Mutating an antibody Fv against a bacterial aspartyl/asparaginyl beta-hydroxylase

The binder covered a mixed surface on the aspartyl/asparaginyl beta-hydroxylase of Sphingorhabdus sp. SMR4y, made up of a helical segment, several strands and a set of largely polar loops. All structures and binding effects described here were computed, and none was measured.

Target sequence: MSYDTRAWFIWKDLLMPIMDHATRQYGYRERAYPKSMFARLAAGKVIEPHCDGAGSHLLTHKIHIPLATTPDATFQVAGETFHLPAGHAFEVNNIVEHGAFNRGQTDRIHFIFEMYDASQLSSQAA

Starting Fv: VH: QVQLQESGAELVRPGASVKLSCKASGYIIIIHFVNWVKQRPGQGLEWIGNILAIIGDINYNQKFKDKATLTVDKSSNTAYIQLSSPTSEDSAVYYCTRRSDTTDYWGQGTTLTVSA VL: DIQLTQSPALMSASPGEKVTMTCSASSSLKNIYWYQQKPRSSPKPWIYLTNKLQSGVPARFSGSGSGTSYSLTISSMEAEDAATYYCQQEYNNTATFGGGTKLELK

Structure prediction before any mutation:
């Protein structure tokens, strides 16, 4: 984690418990969250289908928590279309083709973060 | 279960600022929009505004922009509406609501009476 | 701001009659919502995304419309349907209610 903004420091105490709760089912002893963001997809806008490139995100889980959404806001992953309902956490497979579509008339707002098992690094510290 | 519990009825004098509360249980209030709605006796519903506190997104009906101030206290999981310089026209029931993508959750309403 | 105009403001229907009320928008919308309110009660979500019934809403209710013109229909009036109905829109994370249609049992 870097010193990105004052907003991050103000909200860190609230975001960490949310991310910890959302990821406890993975069963990792130590979890790290190298990136997090709030993503707004404006009414009528599209993120065209694409694959994320190689690099650190191929080794991490990408998690979405929808904050504001409607059924007209959808994801497409490997040709299948889904709506991600508010109040739940979802891992999105970012290494296959995926896109997002907001066909509604209000903004779709997600909290998006990455998570990985940090215990490998802790185990090697000797 | 998601519940919105509003503060009790208020009787205030004209000009005395008043703050009404809406306590959420069953979810974390700052991660979803909280809406406020006004209804005068025998009248229709008026949307006042909403707030998504985690990102600081606050939207007001233009009619209420100089009347209402929306805030959220994260530690108590409570949303607030503050009404400045109340007059008899502010006498109404005030509802807090949260929209889910399939339904809404509504508080029971707070009756505000502004005396002469 | 998008304004919603509901018509009629007041109407009556006998049991078994078909009831239709309208909600007109000042600008084109993709969807609207409907609420039912009875005296001394909070409004209840009734129809979402124009035509989808909330859980527990009787099948005699339906919603329709697009653009600037929307309607709520009761195929056969029942006494329990007497209430005030409000339409609502959401656009750019703001909202507006219509003025309401009060439906009385004749």
């Amino acid at each position: 984690m870097s010193y990105d903004t004052r907003a991050w420091f103000i909200w860190k105490d609230l975001l960490m418990p949310i991310m910890d709760h959302a990821t406890r089912q993975y069963g990792y002893r130590e979890r790290a969250y190298p990136k997090s963001m709030f993503a707004r997809l404006a009414a009528g806008k599209v993120i065209e289908p694409h694959c994320d490139g190689a690099g650190s995100h191929l080794l991490t889980h990408k998690i979405h928590i929808p904050l504001a959404t409607t059924p007209d806001a959808t994801f497409q992953v490997a040709g299948e279309t889904f709506h991600l309902p508010a109040g739940h956490a979802f891992e999105v497979n970012n290494i296959v083709e995926h896109g997002a579509f907001n066909r509604g008339q209000t903004d779709r707002i997600h909290f998006i973060f990455e998570m990985y098992d940090a215990s490998q690094l802790s185990s090697q510290a000797a | 279960q998601v519940q919105l519990q509003e503060s009790g009825a208020e009787l205030v004098r004209p000009g005395a600022s008043v703050k009404l509360s809406c306590k959420a249980s069953g979810y974390i209030i700052i991660i979803h929009f909280v809406n406020w709605v006004k209804q005068r006796p025998g009248q229709g519903l008026e949307w006042i505004g909403n707030i998504l506190a985690i990102i600081g997104d606050i939207n007001y009906n233009q009619k209420f922009k100089d009347k209402a101030t929306l805030t959220v206290d994260k530690s108590s999981n409570t949303a607030y509406i503050q009404l400045s310089s109340p007059t008899s026209e502010d006498s109404a029931v005030y509802y807090c609501t949260r929209r889910s993508d399939t339904t809404d959750y509504w508080g029971q309403g707070t009756t505000l009476t502004v005396s002469a | 701001d998008i304004q919603l105009t509901q018509s009629p403001a007041l109407m009556s229907a006998s049991p078994g009659e078909k009831v239709t009320m309208t909600c007109s928008a000042s600008s084109s919308l993709k969807n609207i919502y409907w609420y039912q309110q009875k005296p001394r009660s909070s409004p209840k979500p009734w129809i979402y995304l124009t035509n989808k019934l909330q859980s527990g809403v009787p099948a005699r209710f339906s919603g329709s419309g697009s653009g600037t013109s929307y309607s709520l229909t009761i195929s056969s009036m029942e006494a329990e349907d007497a209430a005030t109905y409000y339409c609502q829109q959401e656009y750019n994370n703001t909202a507006t209610f219509g003025g309401g249609t009060k439906l009385e049992l004749k």

Numbering runs sequentially along each chain. Binder residues are marked HC (heavy chain) or LC (light chain), and unmarked residues belong to the target. Each round was compared with the parent sequence, the best design up to that point.

Round 1 combined HC I30H/D101T with LC E90N. HC I30 in CDR-H1 lay against L14, and HC D101 in CDR-H3 touched T69, T70 and P85 and hydrogen-bonded to H83. LC E90 in CDR-L3 made a backbone hydrogen bond to Q105. The mutant was predicted to be strongly affinity-reducing and was discarded. It could not be placed reliably on the target, leaving the cause unresolved.

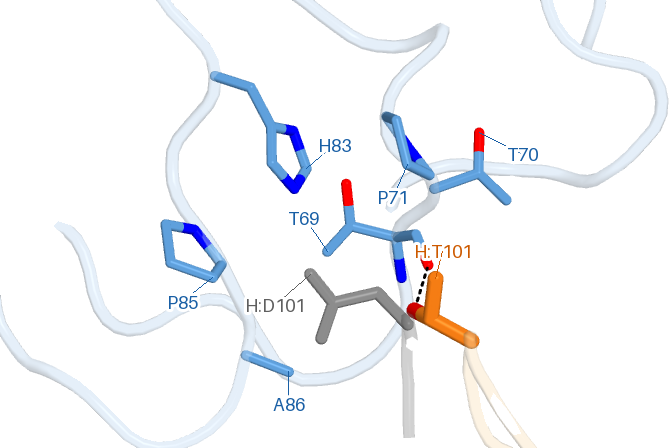
HC D101T near T69, T70, H83 and P85, with the old side chain in gray, the new one in orange and target residues in blue. Here and below, any dashes link polar atoms that lie close in one sampled model; the text counts only contacts that most of the models share.

Round 2 introduced HC D57E and LC N92S/N93R. HC D57 in CDR-H2 formed a salt bridge with R40, LC N92 paired backbones with Q105, and LC N93 hydrogen-bonded to D107. The model indicated a stronger interface, and this became the parent sequence. HC E57 and LC S92 kept their predecessors' bonds, while LC R93 formed a salt bridge with D107 despite approaching the like-charged R40. HC I31 replaced HC H32 against L67. The added charge pair may have helped, but it was not tested alone.

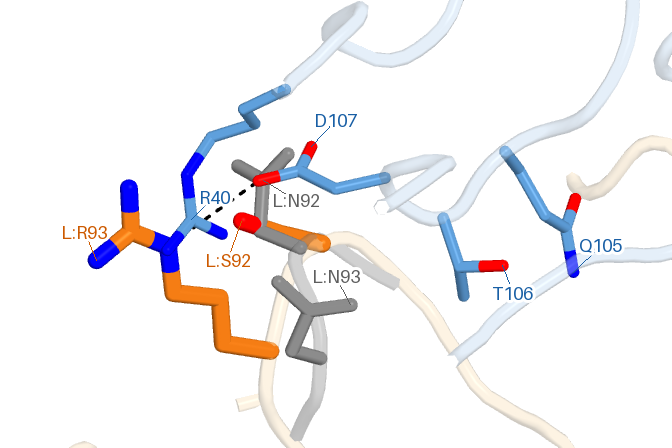
LC N92S/N93R beside R40, Q105, T106 and D107.

Round 3 tested HC I28N, at a CDR-H1 residue that only grazed I18. Under this mutation, predicted binding was better, and it was carried forward. The asparagine also just brushed I18, but HC H32 regained its contact and hydrogen bond with L67. A polar residue at this margin may have let the loop settle differently.

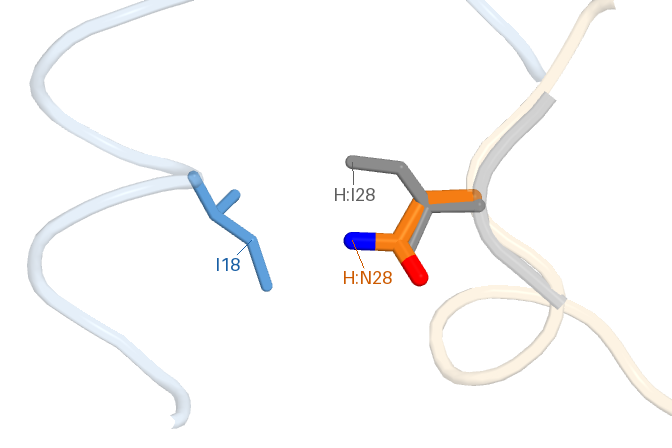
HC I28N next to I18.

Round 4 made HC I31L/H32Q and LC R93T. HC I31 touched I18, HC H32 bonded to the L67 backbone and touched A86, and LC R93 paired with D107 close to R40. Predicted binding went up, and the mutant became the parent sequence. HC L31 spanned I18 and L67, and HC L52 and HC I54 also reached L67, whereas HC Q32 made only glancing contact. LC T93 rested against D107 without a charge. Fuller burial of L67 and relief of repulsion near R40 were both plausible contributors.

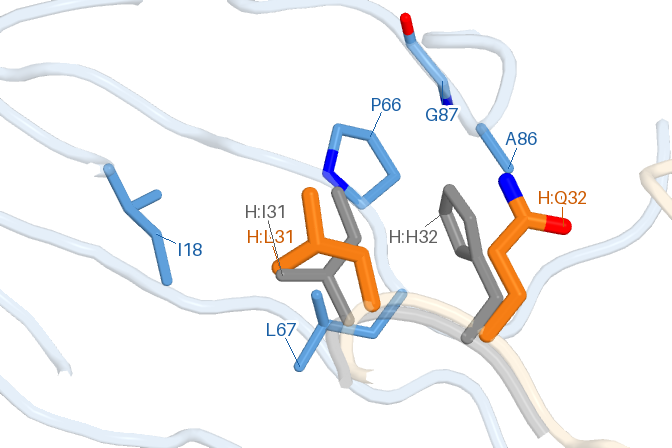
HC I31L/H32Q near I18, L67, A86 and G87.

Round 5 combined HC T102A with LC L49F/T93K. HC T102 skimmed P71, LC L49 in CDR-L2 lay against that proline, and LC T93 touched D107. The mutant was classed as affinity-neutral in the prediction and was not kept. LC F49 extended to T70, HC A102 had no stable contact, and LC K93 put a positive charge near R40. HC I54 slipped off I18 and L67, so gains and losses may have cancelled.

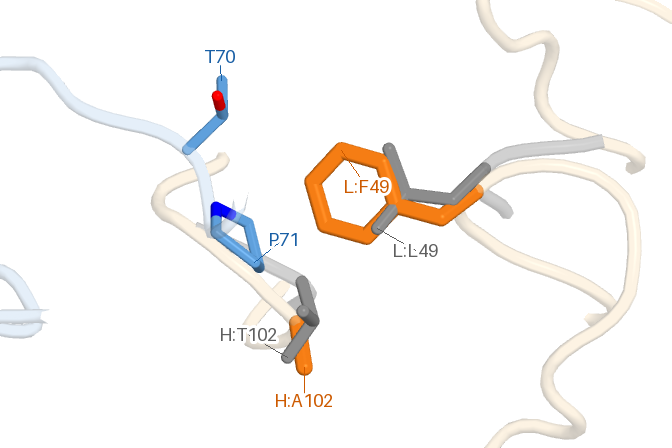
LC L49F and HC T102A beside T70 and P71.

Round 6 introduced HC E57S and LC E90L/S92G. HC E57 held the R40 salt bridge, and LC E90 bonded to Q105 through the backbone. LC S92 paired backbones with Q105 and D107 and made a further hydrogen bond to D107. The modelled interface weakened, and the parent sequence stood. HC S57 no longer reached the target, LC G92 kept only the backbone pairing, and LC L90 added contact with T106. The lost bonds to R40 and D107 were the likeliest costs.

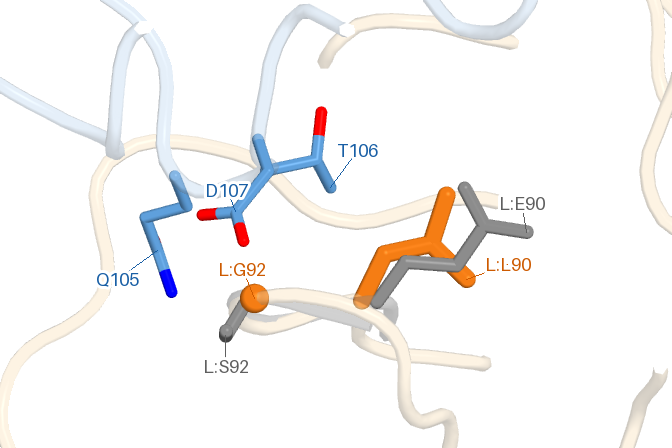
LC E90L/S92G alongside Q105, T106 and D107.

Round 7 tested LC E90L alone, replacing the glutamate whose backbone bonded to Q105. Computed binding was essentially unaffected, and the mutation was not adopted. The leucine touched T106, and the Q105 bond was absent. The glutamate thus appeared dispensable, which pointed to HC E57S, LC S92G or both as the source of the loss in round 6.

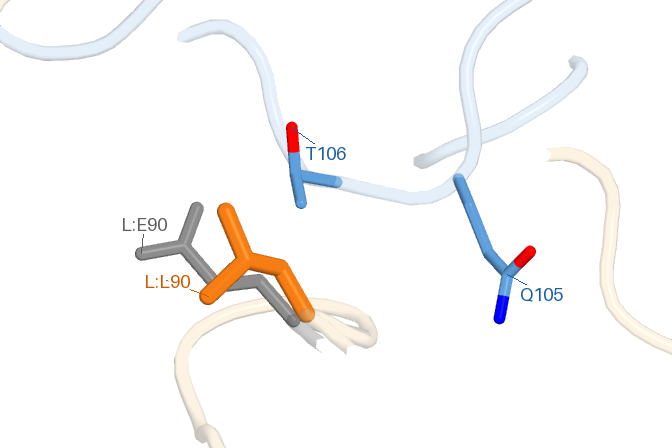
LC E90L near Q105 and T106.

Round 8 made HC I30L/I55Y and LC L29V. HC I30 touched L14, HC I55 in CDR-H2 sat against F38 and I109, and LC L29 in CDR-L1 touched Q105. Predicted binding fell steeply, and the mutant was dropped. No dependable complex emerged. Tyrosine may have been too large for the space between F38 and I109, although the other mutations could have contributed.

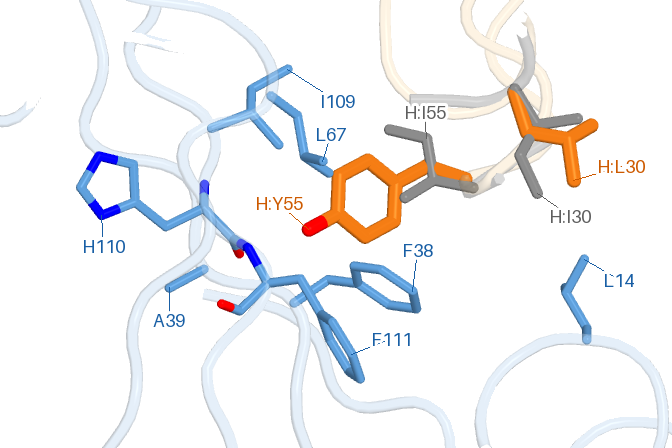
HC I30L/I55Y laid onto the parent pose, near L14, F38 and I109.

Round 9 tested LC K30L in CDR-L1, where the lysine hydrogen-bonded to the R103 backbone and its own backbone bonded to Q105. The prediction was affinity-neutral, so the parent sequence was retained. Leucine gave up the R103 bond, kept the Q105 bond and lay against G104 and Q105. The added packing apparently made up for the lost polar contact.

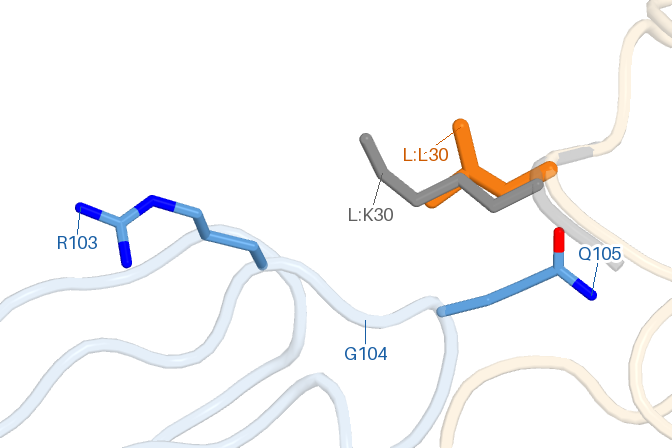
LC K30L beside R103, G104 and Q105.

Round 10 combined HC L31Y/I54V with LC Y91W. HC L31 covered I18 and L67, HC I54 nestled among L15, I18, F38 and L67, and LC Y91 touched Q105. The model indicated a much weaker interface, and the mutant was set aside. Its binding position was uncertain. Enlarging one side chain and shortening another over the same hydrophobic patch may have spoiled the fit.

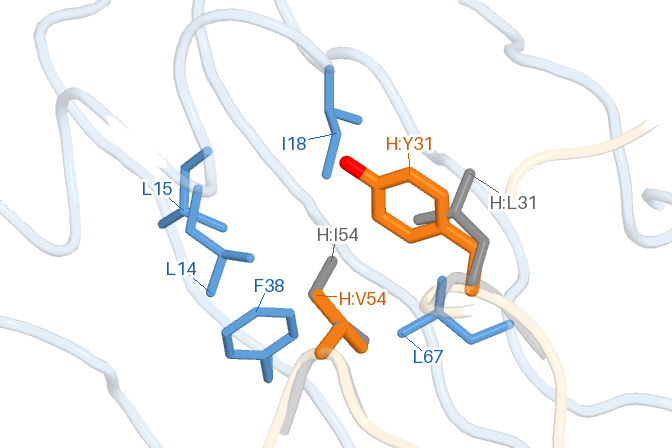
HC L31Y/I54V laid onto the parent pose, among L15, I18, F38 and L67.

Round 11 introduced HC I30V/L31A/F33D, all in CDR-H1. HC I30 touched L14, HC L31 touched I18 and L67, and HC F33 covered A68 and I109. Under these mutations, predicted binding was far worse, and none was kept. The model found no convincing arrangement. All three removed hydrophobic bulk, and the aspartate would probably have faced nonpolar surface without a charge partner.

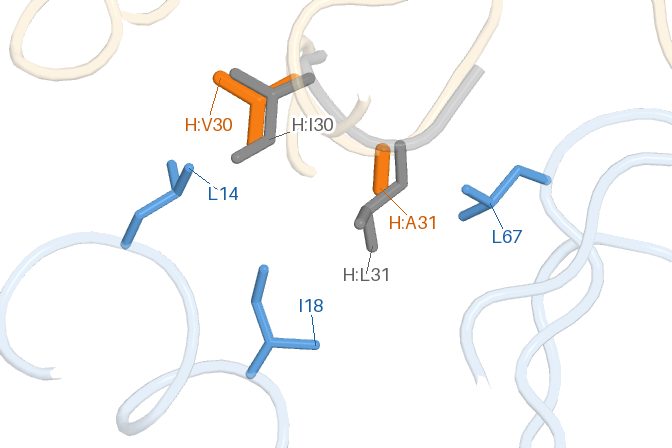
HC I30V/L31A laid onto the parent pose, near L14, I18 and L67.

Round 12 made HC I30W and LC K30E/N31Q. HC I30 met L14, LC K30 bonded to R103 and Q105, and LC N31 bonded to D72 and Q105. Expected binding dropped sharply, leaving the parent sequence in place. LC Q31 kept both bonds, while LC E30 lost the one to R103. HC W30 reached L14 and I18, but HC L31 and HC L52 left L67, and HC I54 left I18. The bulky ring may have displaced its neighbors.

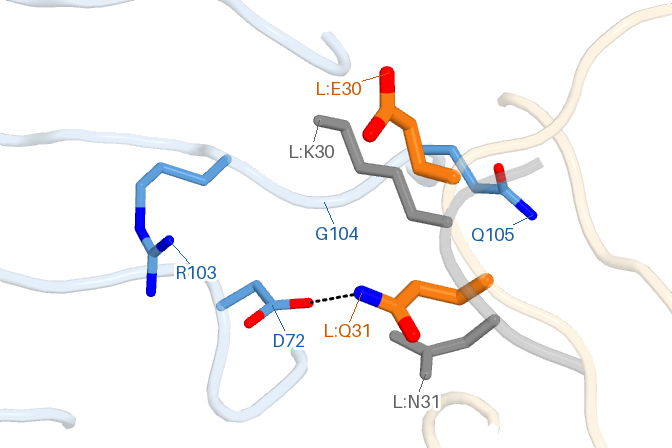
LC K30E/N31Q near D72, R103, G104 and Q105.

Round 13 combined HC I54W/T102K with LC L49F. HC I54 contacted L15, I18, F38 and L67, while HC T102 grazed P71 and LC L49 rested on it. The mutant was predicted to be strongly affinity-reducing and was rejected. HC W54 additionally reached L14 and F111, but HC I30 lost L14, HC L31 lost I18, and framework HC K74 lost its bond to the D13 backbone. LC F49 again reached T70, and HC K102 found no steady partner. Crowding by the tryptophan seemed the likeliest explanation.

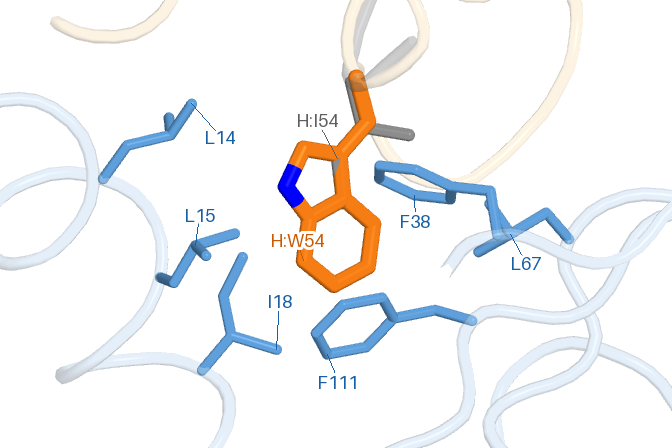
HC I54W among L14, L15, I18, F38, L67 and F111.

Round 14 tested HC I55K alone, replacing the isoleucine against F38 and I109. The modelled interface weakened greatly, and the mutation was discarded. No reliable bound structure was obtained. A charged side chain was probably ill suited to this nonpolar site, particularly with R40 nearby.

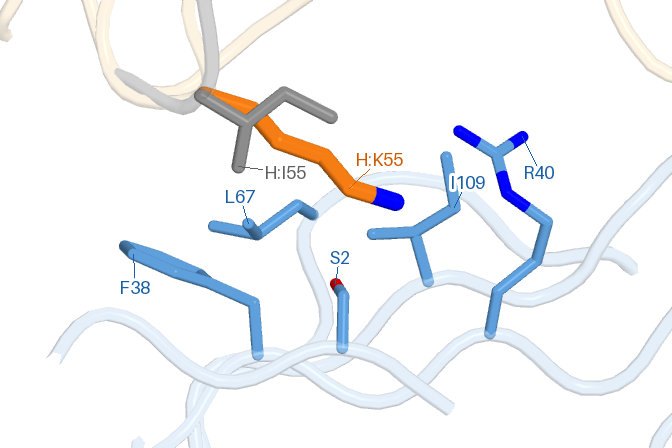
HC I55K laid onto the parent pose, near F38, R40 and I109.

Round 15 introduced HC I55Y and LC L29N/E90H. HC I55 touched F38 and I109, and both LC L29 and LC E90 engaged Q105. Computed binding was far worse under this combination, which was not kept. HC Y55 touched Y3 and hydrogen-bonded to the backbone of F38, A39 and R40, but left I109. LC N29 disengaged, LC H90 only brushed Q105, and contacts with D13 and L14 were lost. The new bonds apparently could not offset the disturbed packing.

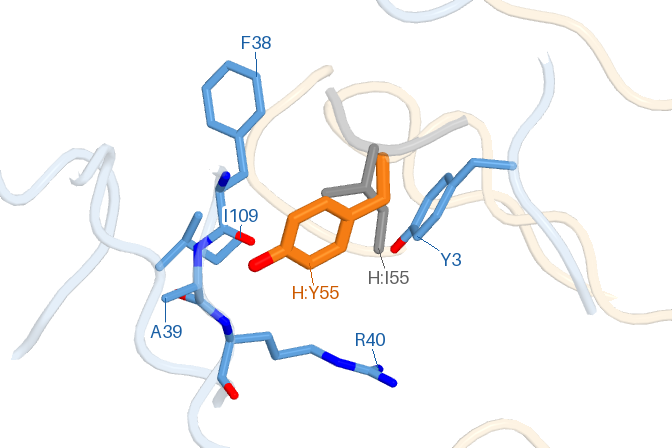
HC I55Y near Y3, F38, A39, R40 and I109, with the parent binder laid onto the new pose.

Round 16 made HC L31Y/F33M and LC E90K. HC L31 lay against I18 and L67, HC F33 covered A68 and I109, and LC E90 bonded to Q105 through the backbone. Predicted binding went far down, and the parent sequence remained. The mutant had no well-defined placement. It shared HC L31Y with round 10, which made that tyrosine suspect, although losing the HC F33 ring could also have mattered.

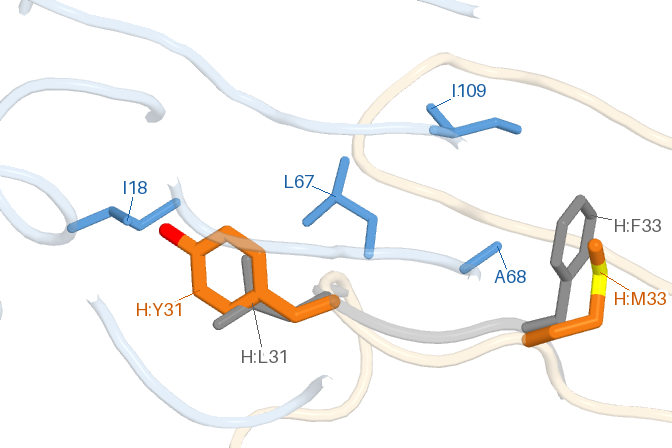
HC L31Y/F33M laid onto the parent pose, near I18, L67, A68 and I109.

The best design overall came from round 4 and carried HC I28N/I31L/H32Q/D57E and LC N92S/N93T. It was predicted to bind far better than the starting Fv, and its interface was modelled with confidence.

Final Fv: VH: QVQLQESGAELVRPGASVKLSCKASGYNIILQFVNWVKQRPGQGLEWIGNILAIIGEINYNQKFKDKATLTVDKSSNTAYIQLSSPTSEDSAVYYCTRRSDTTDYWGQGTTLTVSA VL: DIQLTQSPALMSASPGEKVTMTCSASSSLKNIYWYQQKPRSSPKPWIYLTNKLQSGVPARFSGSGSGTSYSLTISSMEAEDAATYYCQQEYSTTATFGGGTKLELK

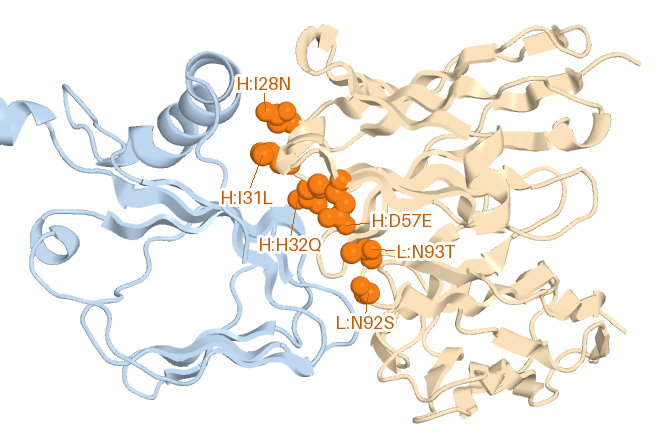
The final complex, with the target in pale blue, the binder in pale orange and side chains that differ from the start as orange spheres.

The predictions favored close-fitting hydrophobic side chains over L14, L15, I18, F38, L67, A68 and I109, supplied by HC I30, HC L31, HC F33, HC L52, HC I54 and HC I55. At the rim they favored asparagine at HC 28 and appeared to prefer an acid at HC 57 facing R40. The loops were met mainly by hydrogen bonds, from HC D101 to H83, LC N31 to D72 and Q105, and LC S92 to Q105 and D107. LC 30 and LC 90 tolerated leucine, and LC 93 accepted several residues, with uncharged threonine in the best design. The clearest change to avoid was lysine at HC 55. Larger aromatic residues at HC 30, 31, 54 and 55, and smaller residues over the hydrophobic patch, were also disfavored, although these were tested only alongside other mutations.